The target is a bacterial pyridine nucleotide-disulfide oxidoreductase.

Target sequence: MHDVFDYDCVIVGGGPAGIGMASVLQDLGMPRFTVLERSEVGATFLAWPEEMRLITPSFTSNAYGMMDLNAVALNTSPAYTLGTEHPTGLEYAKYLQVVSYYKKLPVQTGVDVSEVIPEENGFRVVTSNGQLWTRQICMRSTG

Starting nanobody, numbered sequentially along the chain: DVQLQASGGGSVQAGGSLRLSCVASQNLDNFLSMGWYRQVPGSQRERVALIPVVGDIYAGSVEGRFTISRDNAKNSIYLQMNNLKPEDSAVYYCRAGARGQYWGQGTQVTVSS

Co-folded model of the target and the binder:
Amino acid sequence: MHDVFDYDCVIVGGGPAGIGMASVLQDLGMPRFTVLERSEVGATFLAWPEEMRLITPSFTSNAYGMMDLNAVALNTSPAYTLGTEHPTGLEYAKYLQVVSYYKKLPVQTGVDVSEVIPEENGFRVVTSNGQLWTRQICMRSTG
Amino acid sequence: DVQLQASGGGSVQAGGSLRLSCVASQNLDNFLSMGWYRQVPGSQRERVALIPVVGDIYAGSVEGRFTISRDNAKNSIYLQMNNLKPEDSAVYYCRAGARGQYWGQGTQVTVSS
Repeated sequence: MHDVFDYDCVIVGGGPAGIGMASVLQDLGMPRFTVLERSEVGATFLAWPEEMRLITPSFTSNAYGMMDLNAVALNTSPAYTLGTEHPTGLEYAKYLQVVSYYKKLPVQTGVDVSEVIPEENGFRVVTSNGQLWTRQICMRSTG
Repeated sequence: DVQLQASGGGSVQAGGSLRLSCVASQNLDNFLSMGWYRQVPGSQRERVALIPVVGDIYAGSVEGRFTISRDNAKNSIYLQMNNLKPEDSAVYYCRAGARGQYWGQGTQVTVSS
């Protein structure tokens, strides 16, 4: 039984959900967490056709204090960062890159998670770079 | 088709400096990020520096001794390495990330004491 953990929380996937969760954990001061991303932060959006755009508009402000609906982190805005209300897949992926970079989120790219094995006191995560142990899996995204 | 060509390695005395260059076969704006990795035989490749390809991010310092930068007009990224130590000896690879990962051919850095 492994009672010494590398992380308190592991997030699998560096898409919008994973980056959003990481941002929340960072803002809350979670001491030991990481994001494991197979490729690049936001890479799934590169598969979008060039003409495809987010339908829900992004905007930098509103009269009623509404947040940018495409934002993944507090006090950030794709509209402000990208200068567009309807970002393409590439533009949205770059927004996620900016969030990750400036917030200094602990993302490990090029790490492919093949198995998450429950154990008595946590999880053993099998990756392309070896095994690690975590107390929790805070988010697991397949895409 | 993406090709990355790394250069600028060589032999240097401890305390010296080297500047590595990596030229991409296409516009850097087609990538999400670029970076430098290094590998000593028998070990896993480790990340040395990363730079997102976003319009207002053109350089970044790593550990105070190294600076990564990019020059979009030349389709290139650079790694300025100062105050080199024998522990920095390795093969250095440039990488570009998008949907896939693209790797350059390595360039050897050898730091003698």

All structures and binding outcomes here are computed predictions, not laboratory measurements.

Predicted binding after mutating the binder's leucine 32 to serine, valine 53 to phenylalanine and aspartate 56 to proline is far weaker. In the starting design, which remains the incumbent, Leu32 of CDR1 rests against target Leu46, Ala93, Lys94 and Gln97. In CDR2, Val53 makes a backbone hydrogen bond to target Lys94, and Asp56 grazes target Tyr102. Small, polar serine probably forfeits the leucine's packing, but the variant has no reliable pose.

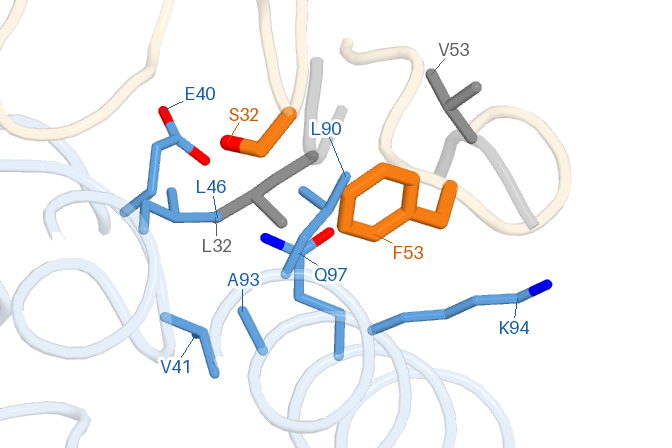
Leucine 32 to serine and valine 53 to phenylalanine near target Leu46 and Lys94, with old side chains gray, new ones orange and target residues blue. Each close-up shows one of several predicted models, with close polar atoms joined by dashes; only those that persist from model to model count as bonds in the text.

Leucine 32 to methionine with valine 53 to tyrosine is flagged for a large predicted affinity loss. No dependable pose emerges. Methionine preserves hydrophobicity, so its different shape or the aromatic bulk at 53 may be responsible.

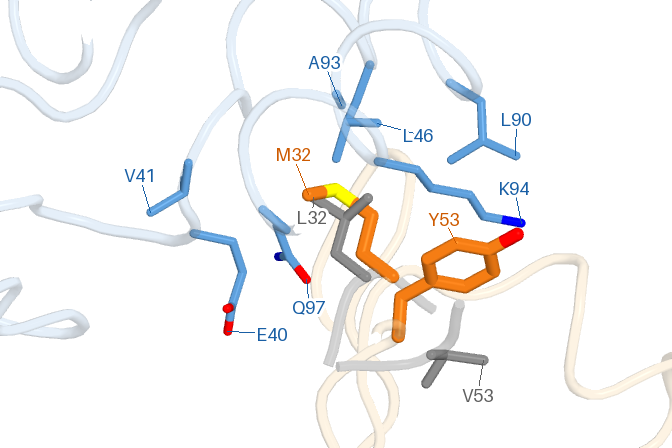
Leucine 32 to methionine and valine 53 to tyrosine near target Leu46, Lys94 and Gln97.

For modelled binding, combining aspartate 29 to leucine, leucine 32 to phenylalanine and glycine 97 to asparagine is detrimental. The incumbent's Asp29 backbone, in CDR1, bonds to target Lys94, while Gly97 in CDR3 brushes target Glu40. Larger side chains could crowd these sites, though the variant's placement is uncertain.

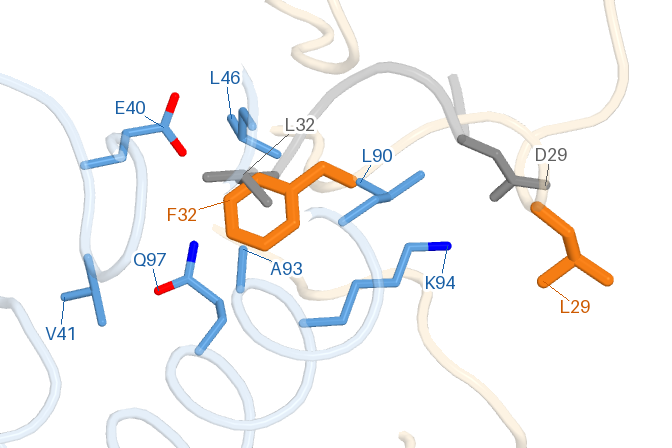
Leucine 32 to phenylalanine and aspartate 29 to leucine near target Leu90 and Lys94.

Binding after serine 33 to leucine, valine 53 to methionine and arginine 99 to methionine is predicted to be much weaker. Leucine cannot reproduce the hydrogen bond from CDR1's Ser33 to target Glu40. Arg99, in CDR3, originally lies against target Leu46 and Ala47 and bonds through its backbone to target Ser39. Without a credible new pose, the cause is unresolved.

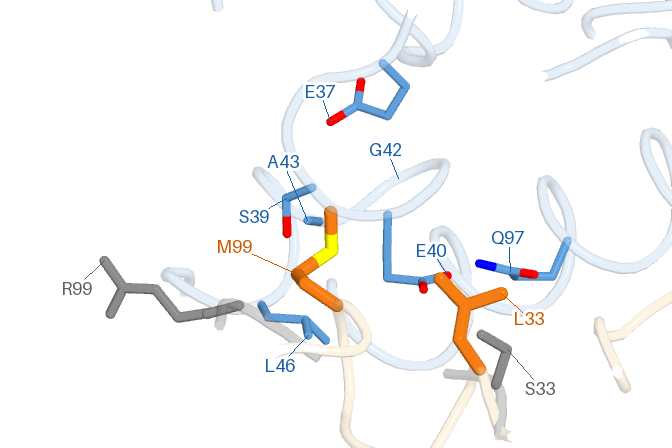
Arginine 99 to methionine and serine 33 to leucine, overlaid on the incumbent's pose near target Ser39, Glu40 and Leu46.

Phenylalanine 31 to tyrosine with arginine 95 to serine signals a large computed affinity loss. Phe31 in CDR1 only skims target Lys94, whereas Arg95 in CDR3 forms a salt bridge with target Glu40. Serine cannot keep that bridge, but the variant is too poorly placed to show whether this matters.

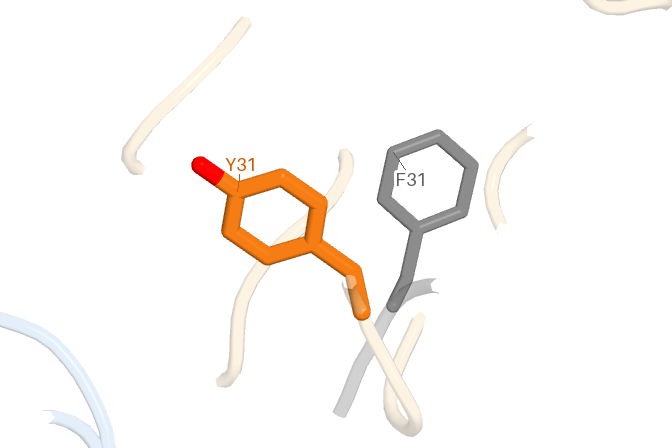
Phenylalanine 31 to tyrosine, overlaid on the incumbent's pose, with no target residue close enough to draw.

As far as predicted binding goes, isoleucine 57 to lysine with arginine 99 to methionine is highly detrimental. Ile57 in CDR2 leans on target Tyr101 and Tyr102, an aromatic surface that may prefer a branched hydrocarbon to a charge. The new contacts cannot be assigned.

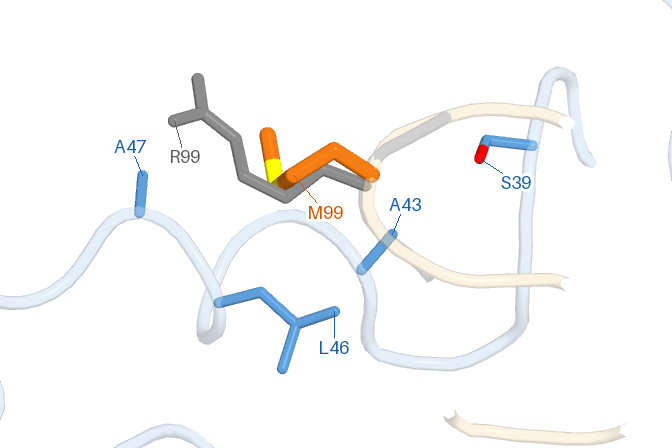
Arginine 99 to methionine, overlaid on the incumbent's pose near target Leu46 and Ala47.

Expected binding after arginine 99 to serine and glycine 100 to lysine is about the same, and neither is kept. Ser99 gives up packing against target Leu46 and Ala47 but retains the backbone bond to target Ser39, which Lys100, like the glycine, scarcely reaches. The arginine side chain thus appears dispensable in this setting.

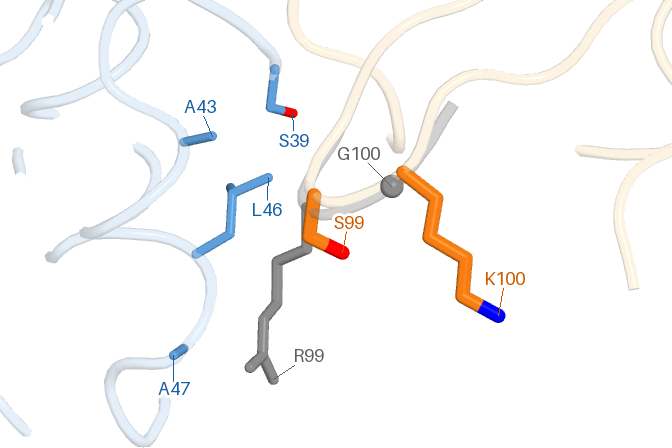
Arginine 99 to serine and glycine 100 to lysine near target Ser39, Leu46 and Ala47.

Aspartate 56 to methionine with arginine 95 to asparagine is flagged for a steep drop in predicted affinity. These replace a marginal contact with target Tyr102 and the charge paired with target Glu40. No trustworthy pose is available to explain the drop.

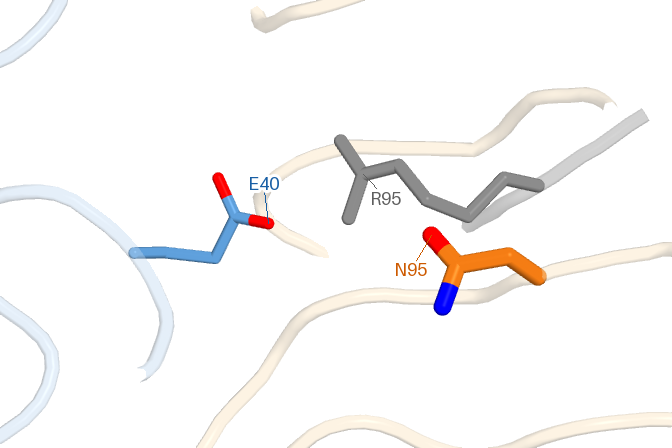
Arginine 95 to asparagine beside target Glu40.

For computed binding, arginine 95 to methionine with glutamine 101 to threonine is roughly neutral, so the incumbent stands. Met95 only grazes target Glu40, and Thr101 in CDR3 loses faint contacts with target Ser39 and Glu40. The salt bridge therefore seems unnecessary, and its absence alone is unlikely to explain the earlier losses.

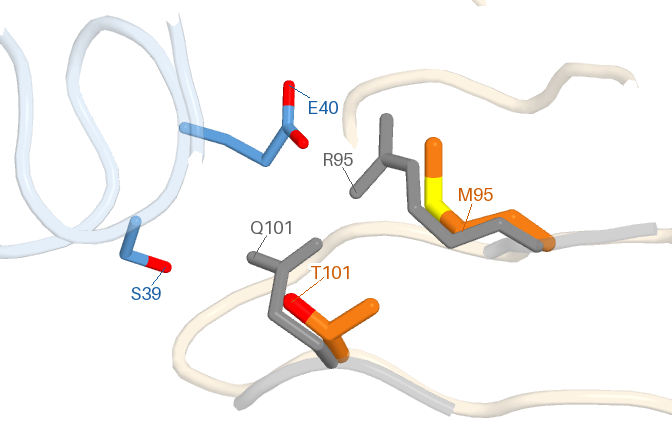
Arginine 95 to methionine and glutamine 101 to threonine near target Ser39 and Glu40.

Predicted binding after asparagine 30 to aspartate and arginine 95 to histidine is stronger, making this variant the incumbent. Position 30 in CDR1 has no persistent target contact before or after, and His95 exchanges the salt bridge for a light touch on target Glu40. The contacts do not explain the gain, although position 95 may prefer more bulk than serine or asparagine offers.

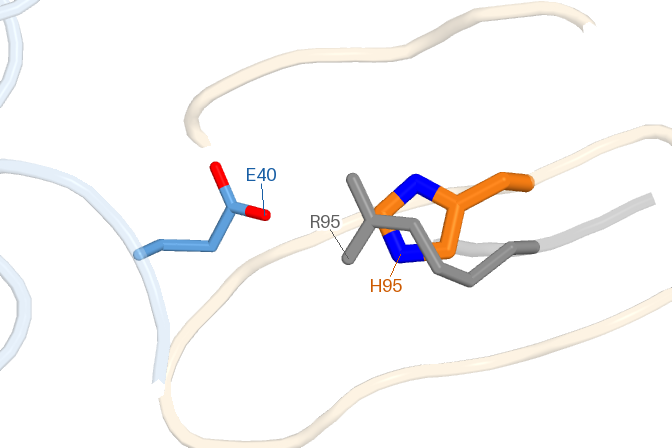
Arginine 95 to histidine beside target Glu40.

Valine 53 to alanine, isoleucine 57 to leucine and histidine 95 to arginine together signal a modelled affinity loss. Ala53 loses the backbone bond to target Lys94, and Leu57 keeps its packing against target Tyr101 but not Tyr102. The restored salt bridge to target Glu40 and a new bond from binder Arg99 to the target's Leu46 backbone apparently do not compensate.

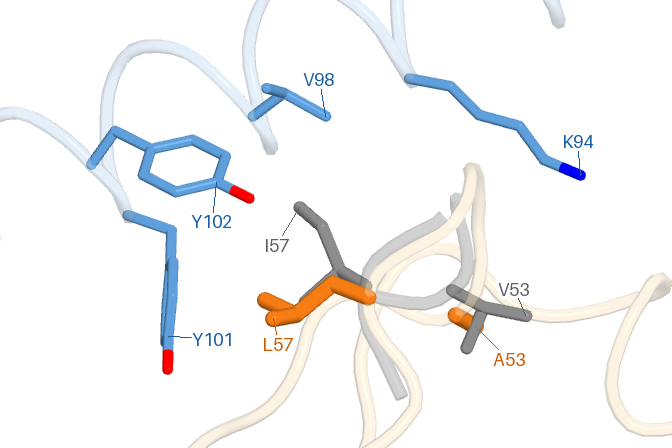
Isoleucine 57 to leucine and valine 53 to alanine near target Lys94, Tyr101 and Tyr102.

As far as predicted binding goes, valine 53 to alanine with aspartate 56 to threonine is about neutral and is not adopted. The pose shifts: Ala53 nestles against target Lys94 and Gln97, moving its backbone bond to Gln97, while position 56 stays out of steady contact. Binder Leu32 gains target Leu90, binder Val54 replaces Pro52 against target Tyr101, and framework hydrogen bonds rearrange. These changes seem to cancel.

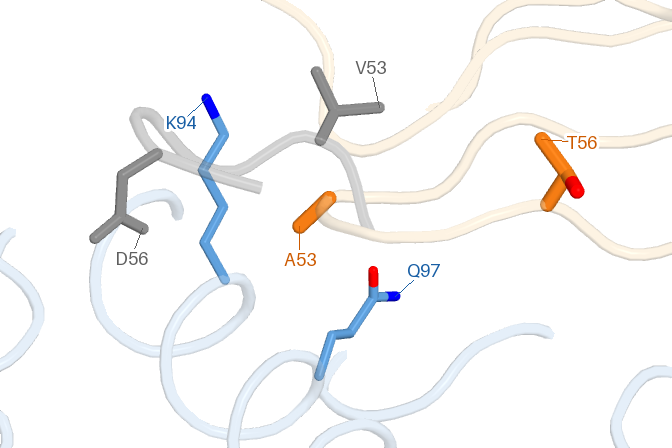
Valine 53 to alanine and aspartate 56 to threonine, with target Lys94 and Gln97.

Computed binding after leucine 32 to methionine, proline 52 to phenylalanine and alanine 98 to tyrosine is weaker. The nanobody docks differently. Met32 leaves the leucine's site for target Thr76, Val98, Val99 and Tyr102, and Phe52 in CDR2 moves from target Tyr101 to Thr81, Lys94 and Val98. Tyr98 in CDR3 merely brushes target Asn75. The added bulk may be incompatible with the previous fit.

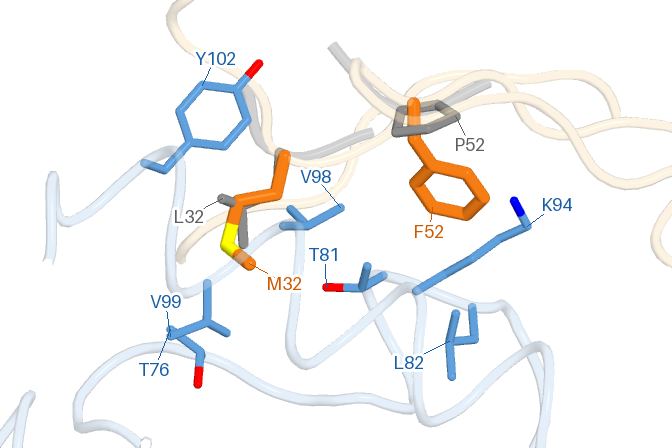
Leucine 32 to methionine and proline 52 to phenylalanine near target Thr76, Thr81 and Val98, with the old binder overlaid on the new pose.

Valine 53 to alanine with isoleucine 57 to glutamate is flagged for a large predicted affinity loss. Ala53 drops the bond to target Lys94, and Glu57 retains only Tyr101 of the target's two tyrosines. Since Ala53 is tolerated alongside Thr56, a carboxylate against this aromatic surface is the likelier culprit.

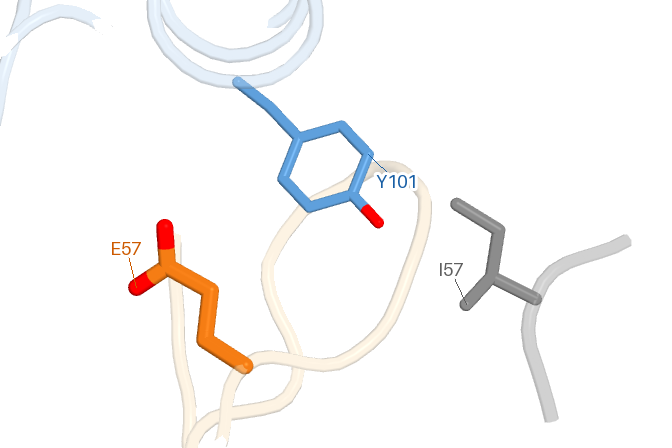
Isoleucine 57 to glutamate beside target Tyr101, with the old binder overlaid on the new pose.

For modelled binding, combining valine 53 to alanine, aspartate 56 to threonine and glycine 97 to leucine is beneficial, and all three enter the incumbent. The pose again shifts, seating Ala53 against target Lys94 and Gln97, while framework Arg47 moves its hydrogen bonding from target Val107 to Thr109. The first two mutations are neutral as a pair, which points to Leu97 as the source of the gain. Where glycine hardly reaches target Glu40, leucine presses against both Glu40 and Leu46, plausibly burying exposed nonpolar surface.

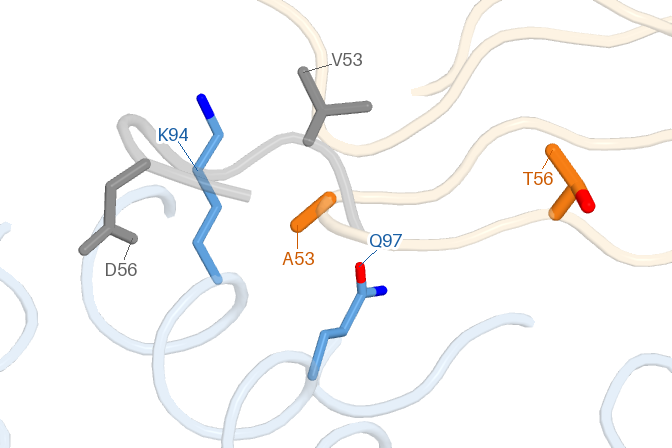
Valine 53 to alanine and aspartate 56 to threonine, with target Lys94 and Gln97.

Binding after phenylalanine 31 to tyrosine, serine 33 to asparagine and arginine 99 to glycine is expected to be far weaker. The incumbent's Phe31 and Ser33 touch the target only lightly, but its Arg99 now bonds to the backbone of target Trp48. Glycine removes that side chain and may loosen CDR3, though no reliable pose confirms this.

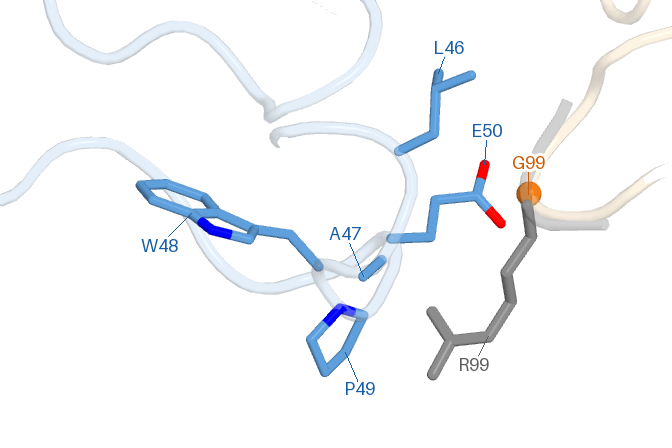
Arginine 99 to glycine, overlaid on the incumbent's pose near target Ala47 and Trp48.

Aspartate 30 to phenylalanine with leucine 32 to tyrosine signals a large computed affinity loss. Phe30 loses a slight contact with target Leu90. Tyr32 keeps the leucine's packing partners and adds hydrogen bonds to the backbones of target Val41 and Ala93, so contacts alone do not account for the result. Crowding at 32 or an exposed hydrophobic ring at 30 could contribute.

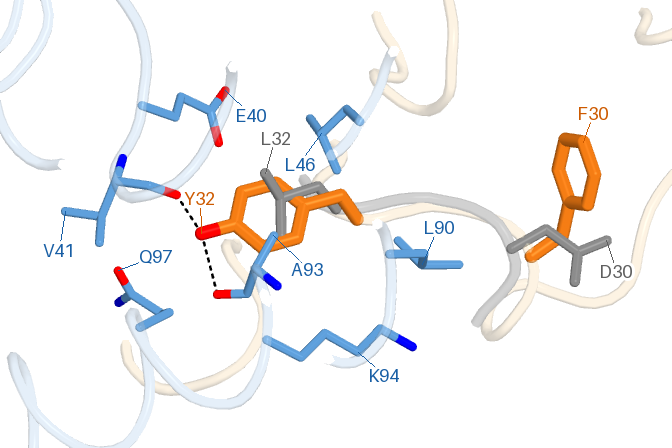
Leucine 32 to tyrosine and aspartate 30 to phenylalanine, with target Val41, Leu90 and Ala93.

As far as predicted binding goes, combining aspartate 29 to asparagine, leucine 32 to phenylalanine and serine 33 to alanine is severely detrimental. These alter the CDR1 stretch facing target Glu40, Leu46 and Lys94, and the pose becomes uncertain. An aromatic ring at 32 is again a suspect, but is not tested alone.

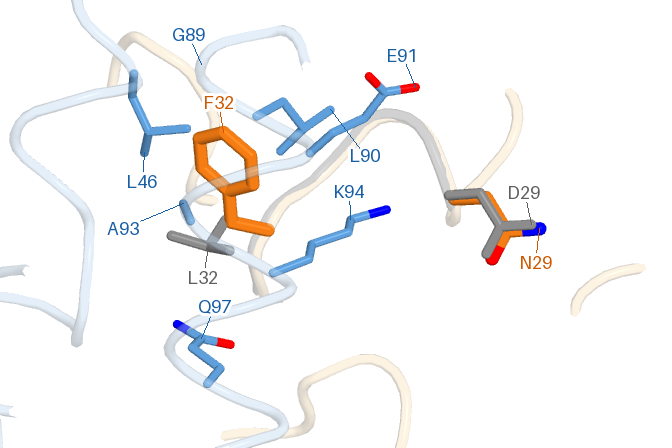
Leucine 32 to phenylalanine and aspartate 29 to asparagine, overlaid on the incumbent's pose near target Leu46, Leu90 and Lys94.

The best design carries Asp30, Ala53, Thr56, His95 and Leu97. It is predicted to bind far better than the starting nanobody, with moderate confidence in the modelled interface.

Final sequence: DVQLQASGGGSVQAGGSLRLSCVASQNLDDFLSMGWYRQVPGSQRERVALIPAVGTIYAGSVEGRFTISRDNAKNSIYLQMNNLKPEDSAVYYCHALARGQYWGQGTQVTVSS

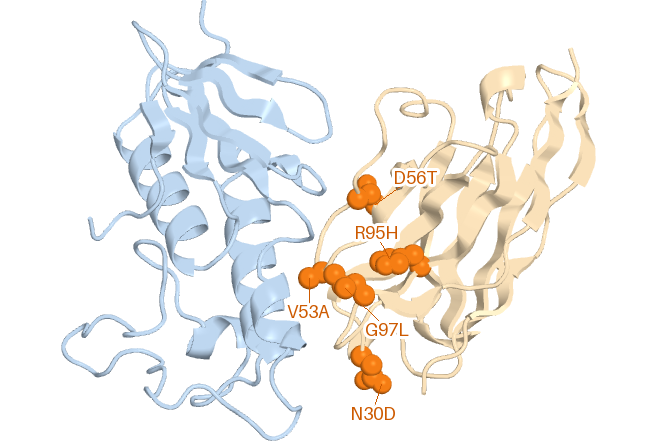
The final complex, with the target pale blue, the binder pale orange and side chains that differ from the start as orange spheres.

The predictions favor aliphatic packing on this target. Binder Leu32 sits among target Leu46, Leu90, Ala93, Lys94 and Gln97, while binder Leu97 covers target Leu46 and, with binder Leu50, target Glu40. In CDR2, a small residue at 53 fits against target Lys94 and Gln97, and Val54 meets target Val98 and Tyr101. Hydrogen bonds frame this packing, from the binder's Asp29 backbone to target Lys94, Arg47 to target Thr109 and Arg99 to the target's Trp48 backbone. Histidine at 95, paired with Asp30, is favored over the original salt-bridging design.

The predictions disfavor variants that replace binder Leu32 or Ser33, enlarge position 53, put a charge at 57 or place a short polar residue at 95, although each is tested only alongside other mutations. Extra hydrogen bonds or a salt bridge do not guarantee better predicted binding, and the most clearly attributable gain comes from adding a hydrophobic side chain at binder position 97, beside target Glu40 and Leu46.